The starting design was a 67-residue minibinder that rested its first and third helices against a cupin type-2 domain-containing protein from Actinomycetes.

Target sequence: MAISETQIDNGIFRVTKWVIEPGGAIPMHRHEFEYVVVPLVNDTMYVTNADGSEIAAELRIGQSYTRPAGAEHTVANRGTATIVFVETEKLS

Starting binder: SEERLRRVIRSNRAWLERTAARAARRGGEEGRRVQREANDLLRDLAKAKNREEFRRVFRKVDNMEPF

Structure prediction before any mutation:
């Protein structure tokens, strides 16, 4: 199971906390805006892109990274621990 | 739409430019690899002539691991 909580949406930034339980996934979704990922755990999540290709994304606490607008993918937790990260989208 | 495509192109170009610069600052074998990958994709993006060619570049960017 994956749960989201939008914490901020002020027209400039939209901040969403994601929690993915072991075996859970965020279903296919497309990012309309560039975004920052801030991991809150050390783990690996599996990102499957719309063309079926897959990468193992390493998450390290406090090691933030960005992705450009337009990404379309699923995000899976295939491990035994809960994955938690924050996404911040630049709306403007 | 054409406006959305232009926004995504701008976002990917800027992201690739920043990624190449960060990779150069970090250095090492991984830094050089990421810098080459980002620069190759910037070149592909500059050469793209239609929506499908742009989408191919975006898919390759999507496959880059976090850096």
């Amino acid at each position: 199971m994956a749960i989201s909580e939008t914490q901020i949406d002020n027209g400039i930034f939209r901040v969403t906390k994601w929690v993915i339980e072991p075996g859970g996934a965020i279903p296919m979704h497309r990012h309309e805006f560039e975004y920052v990922v801030v991991p809150l755990v050390n783990d690996t999540m599996y990102v499957t892109n719309a063309d079926g290709s897959e990468i193992a994304a390493e998450l390290r606490i406090g090691q933030s990274y960005t992705r450009p607008a337009g990404a379309e993918h699923t995000v899976a937790n295939r491990g035994t621990a809960t994955i938690v990260f924050v996404e911040t989208e630049k709306l403007s | 739409s054409e406006e959305r495509l232009r926004r995504v192109i701008r976002s990917n170009r800027a992201w690739l430019e920043r990624t190449a610069a960060r990779a150069a600052r970090r250095g090492g074998e991984e830094g050089r690899r990421v810098q080459r990958e980002a620069n190759d994709l910037l070149r592909d993006l500059a050469k793209a002539k239609n929506r499908e060619e742009f989408r191919r570049v975006f898919r390759k960017v999507d496959n880059m691991e976090p850096f």

Every structure and outcome here was predicted by a model, and none has been tested experimentally.

Helix 1 lay along the target stretch from T66 to G70, meeting it with binder residues V8, S11, N12 and W15. On either side, the binder's R7 and R18 formed salt bridges with target E32 and E34, respectively. Helix 3 offered backbone hydrogen bonds to target R67, and its N63 hydrogen-bonded to target N49 and S53. In the binder's tail, P66 leaned on target Y65. Each binder mutant was compared with the template, meaning the best design up to that point.

The first mutation, D62L in helix 3, reduced predicted binding. Leucine kept the aspartate's backbone hydrogen bond to target R67 and its contact with target A71, so the local contacts do not explain the drop. Farther away, binder R59 gained a salt bridge to target D51, while binder S11 lost its hydrogen bond to target E34.

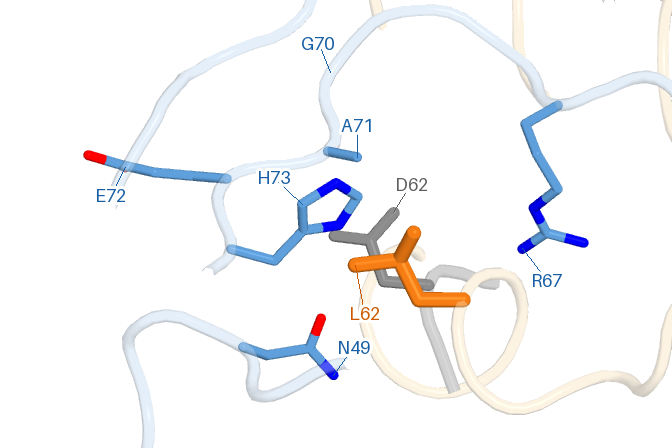
D62L near target R67 and A71, with the old side chain in gray, the new one in orange and target residues in blue. In every panel, a dashed line is a polar contact in that particular model; only those that persist from model to model count as bonds in the text.

With W15A in helix 1, computed binding went down sharply. The tryptophan had covered target T66, R67 and P68 and hydrogen-bonded to T66. With only alanine's methyl group there, the binder could no longer be placed reliably, which suggests that the broad indole ring was an anchor.

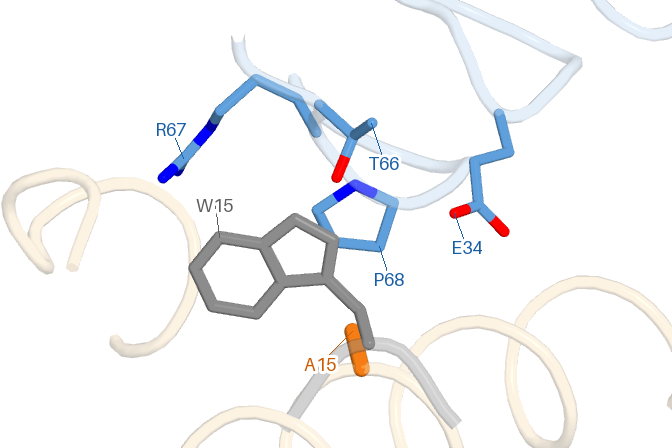
W15A beside target T66, R67 and P68.

N12Q, a turn earlier on the same helix, improved predicted binding. Like asparagine, glutamine touched target P68 and hydrogen-bonded to the backbone of target A69. Its extra methylene may have let the binder settle differently, since binder D62 now reached target N49 and the backbone of E72. This mutant became the template.

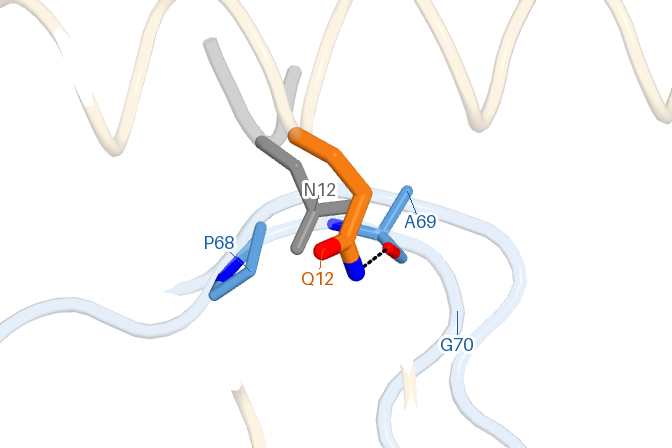
N12Q with target P68, A69 and G70.

Changing that glutamine to isoleucine, Q12I, left predicted binding essentially unchanged. Isoleucine stayed against target P68 but gave up the hydrogen bond to target A69. That bond was apparently dispensable, or offset by new contacts such as binder W15 against target E34. The template kept Q12.

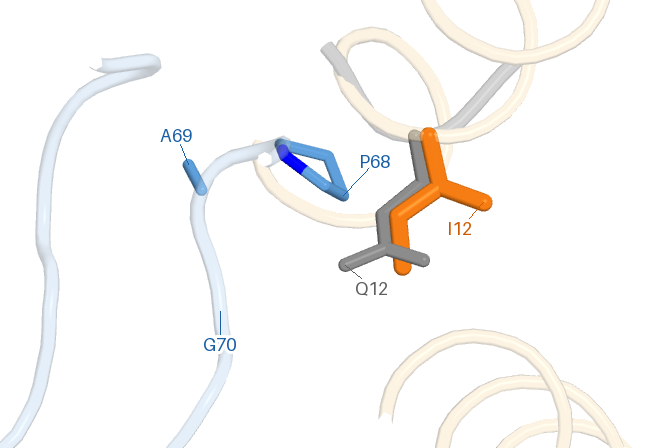
Q12I alongside target P68, A69 and G70.

Computed binding went up with R59D, a charge reversal in helix 3. The arginine had only grazed target A50 and D51, whereas aspartate sat against target N49 and made a backbone hydrogen bond to it. Nearby, binder R55 and D62 gained hydrogen bonds to target G70 and H73, though other contacts were lost. The shorter side chain may have seated the helix well enough to outweigh repulsion from target D51. R59D joined N12Q in the template.

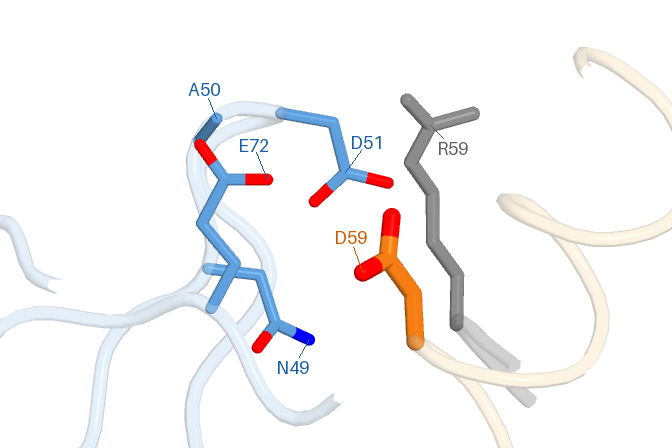
R59D among target N49, A50, D51 and E72.

Q12W, back in helix 1, greatly reduced predicted binding. Tryptophan retained the contacts with target P68 and A69 and also reached G70. However, binder V8 lost its contact with target A69, and binder R7 and S11 lost hydrogen bonds to the target backbone. The large ring probably displaced its neighbors.

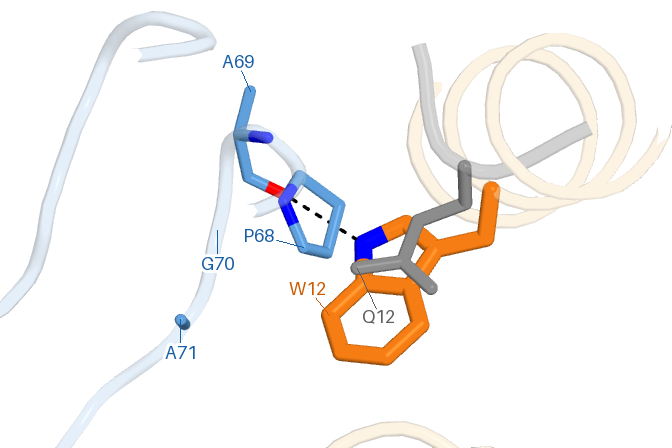
Q12W next to target residues P68 through A71.

The helix 3 mutation N63I made no appreciable difference to computed binding. Asparagine's hydrogen bonds to target N49 and S53 gave way to isoleucine lying along target S53, E54 and I55. The exchange of polar bonds for packing seems to have been about even, and N63 stayed.

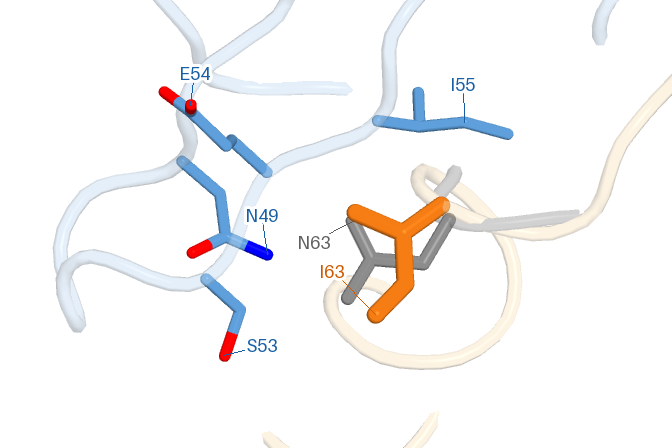
N63I with target N49, S53, E54 and I55.

Q12T sent computed binding steeply down. Threonine made only glancing contact with target P68 and A69, losing both glutamine's packing and its hydrogen bond. Isoleucine, also branched near the backbone and also without that bond, had been tolerated, so insufficient reach toward P68 is the likelier cause.

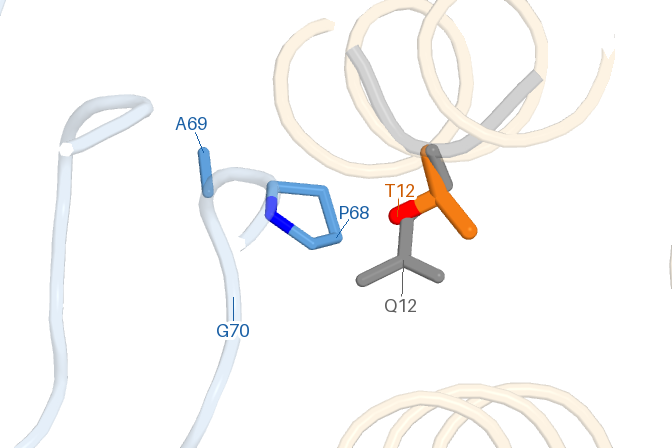
Q12T beside target P68, A69 and G70.

In the binder's tail, E65N left predicted binding about the same. Glutamate had just brushed target R67, and asparagine just brushed target A56. Neither was much engaged, which may be why removing the charge mattered so little. The mutation was not kept.

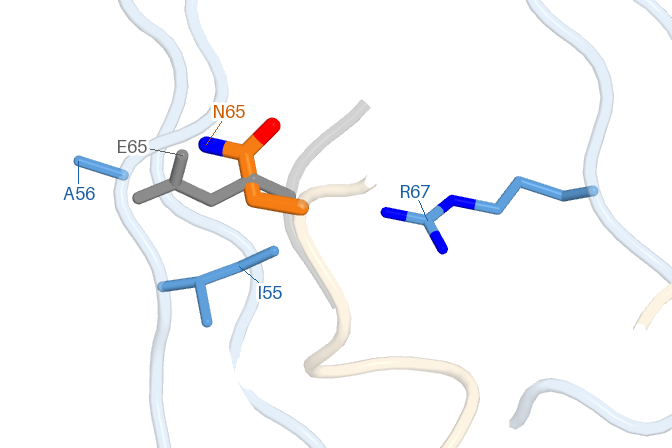
E65N near target I55, A56 and R67.

Predicted binding was reduced by R18M in helix 1. Arginine had formed a salt bridge with target E34, while the uncharged methionine only skimmed target T66. Binder S11 regained a hydrogen bond to that glutamate, but this apparently could not replace the charge pair.

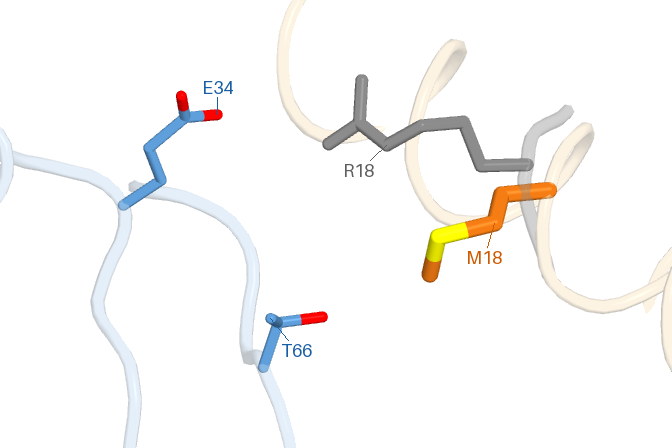
R18M with target E34 and T66.

With E65M in the tail, computed binding went down. Unlike the loosely placed glutamate, methionine found hydrophobic partners in target I55 and A57. Meanwhile, binder N63 lost contact with that same I55, and binder D59 no longer rested against target N49. The new packing may have come at the expense of helix 3.

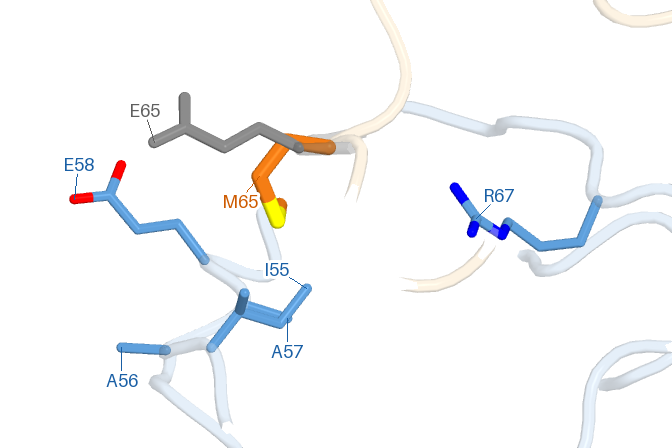
E65M alongside target I55, A57 and R67.

S11L in helix 1 reduced predicted binding. Leucine still touched target A69 but could not make serine's hydrogen bond to its backbone. Binder V8 also came away from A69, and binder W15 lost its bond to the backbone of target T66, suggesting that the added bulk disturbed a close fit.

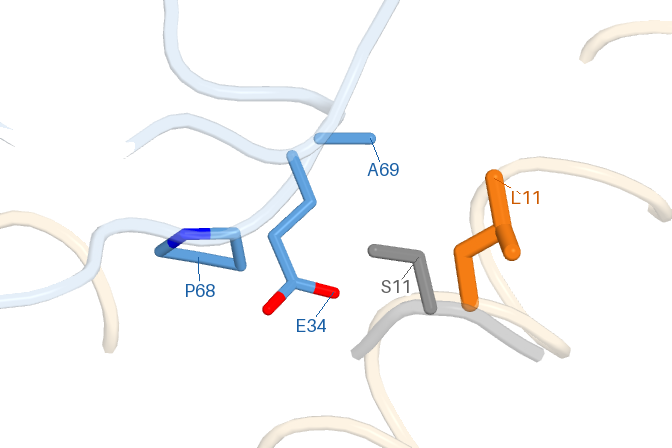
S11L near target E34, P68 and A69.

Computed binding held steady with F58Y in helix 3. Phenylalanine had scarcely reached target G70, and tyrosine, longer by a hydroxyl, settled against it. The added contact brought no clear benefit, so the template retained F58.

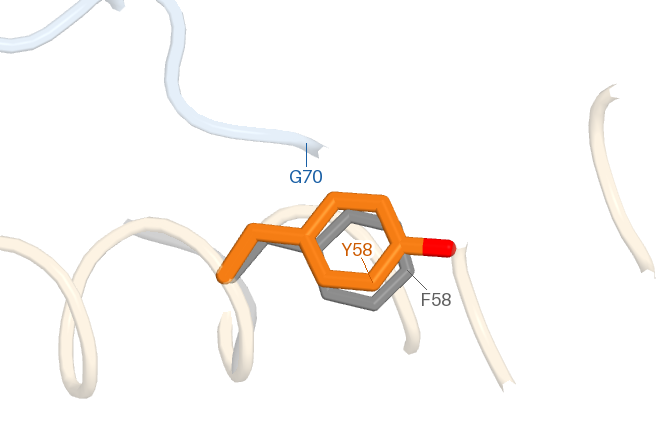
F58Y beside target G70.

D59K put a positive charge back at position 59, and predicted binding was reduced. Lysine made little contact with target D51 despite their opposite charges, and the aspartate's interactions with target N49 disappeared. So did the neighboring contacts that had arrived with R59D. With both lysine and arginine behind aspartate, fit seemed to matter more here than charge matching.

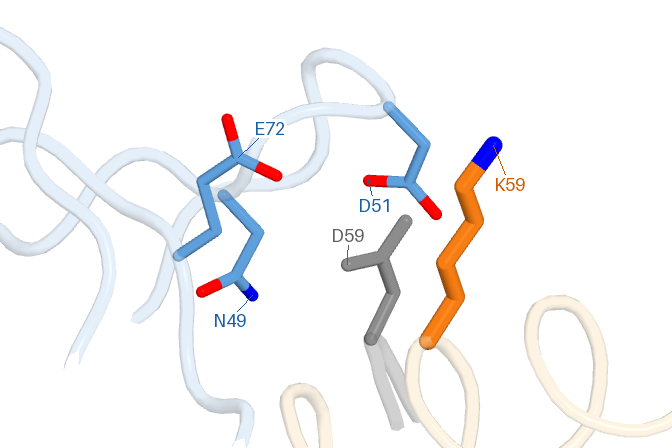
D59K with target N49, D51 and E72.

V8Y in helix 1 brought computed binding far down. Valine had nestled against target A69 and G70, but tyrosine touched only G70. Binder S11 lost its hold on target A69, and binder R7 lost its bond to the backbone of target E32. As with Q12W, a large ring probably pushed this part of the helix out of place.

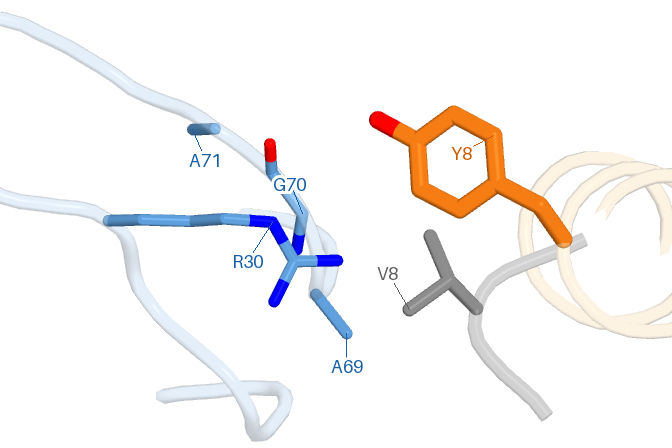
V8Y near target R30, A69, G70 and A71.

For N63W in helix 3, predicted binding was reduced. Tryptophan lay against target S53 and I55 without asparagine's hydrogen bonds to target N49 and S53. Isoleucine had shed those bonds at no evident cost, so the ring's size or shape is the more plausible problem.

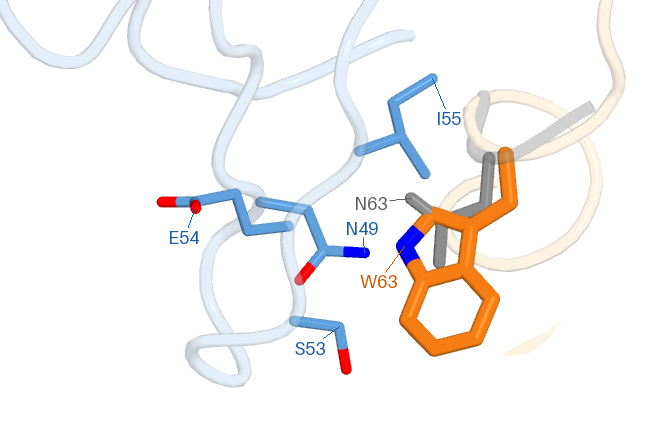
N63W among target N49, S53, E54 and I55.

The tail mutation E65F improved predicted binding. Where glutamate had hardly met target R67, phenylalanine made a backbone hydrogen bond to it. Binder R4 and S11 gained contacts with target E32 and E34, while some hydrogen bonds were lost, including that from binder D59 to target N49. These contacts do not explain why phenylalanine did what asparagine and methionine had not, though it may have favored a different tail conformation. E65F was carried into the template.

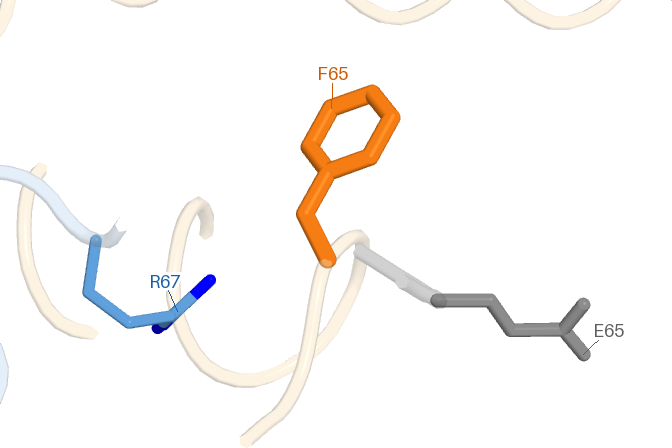
E65F with target R67, the old binder overlaid on the new pose.

With S11H in helix 1, computed binding went down drastically. Serine had fitted against target A69, hydrogen-bonding to its backbone and to target E34. The histidine mutant yielded no dependable bound structure. Together with S11L, this suggests that the site has little room for anything larger than serine.

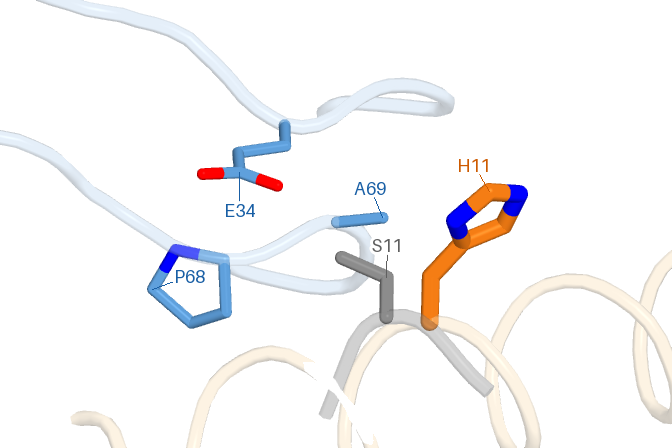
S11H beside target E34, P68 and A69.

The best design overall combined N12Q, R59D and E65F, and its predicted binding was much improved over the start.

Final binder: SEERLRRVIRSQRAWLERTAARAARRGGEEGRRVQREANDLLRDLAKAKNREEFRRVFDKVDNMFPF

Its interface was modelled with confidence. Helix 1 kept its place, binder D62 formed a salt bridge with target R67, and in the tail, binder P66 met target I55 while binder F67 lay across target V47, A57 and Y65.

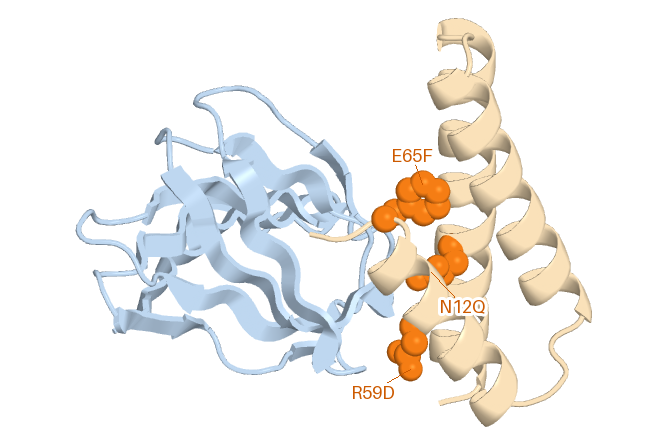
The final complex, with the target in pale blue, the binder in pale orange and the side chains changed by N12Q, R59D and E65F as orange spheres.

Against this target, the predictions favor a helix fitted closely to the stretch from T66 to G70. On the binder, that means a compact hydrophobic residue such as valine at 8, a small hydrogen-bonding serine at 11 and a broad tryptophan at 15. Position 12 did best with a medium-sized side chain that reaches target P68, either glutamine or isoleucine. Arginine at 18 suits target E34, and binder R7 pairs similarly with target E32, though it was never varied.

In helix 3 and the tail, the predictions favor aspartate over long positive residues at 59, aspartate over leucine at 62, asparagine or isoleucine at 63, and phenylalanine at 65. They argue against bulky rings at 8, 11, 12 and 63, leucine at 11, threonine at 12, methionine at 65, and stripping away the ring at 15 or the charge at 18. A side chain that gained contacts could still lower computed binding, so each one is best judged together with what happens to its neighbors.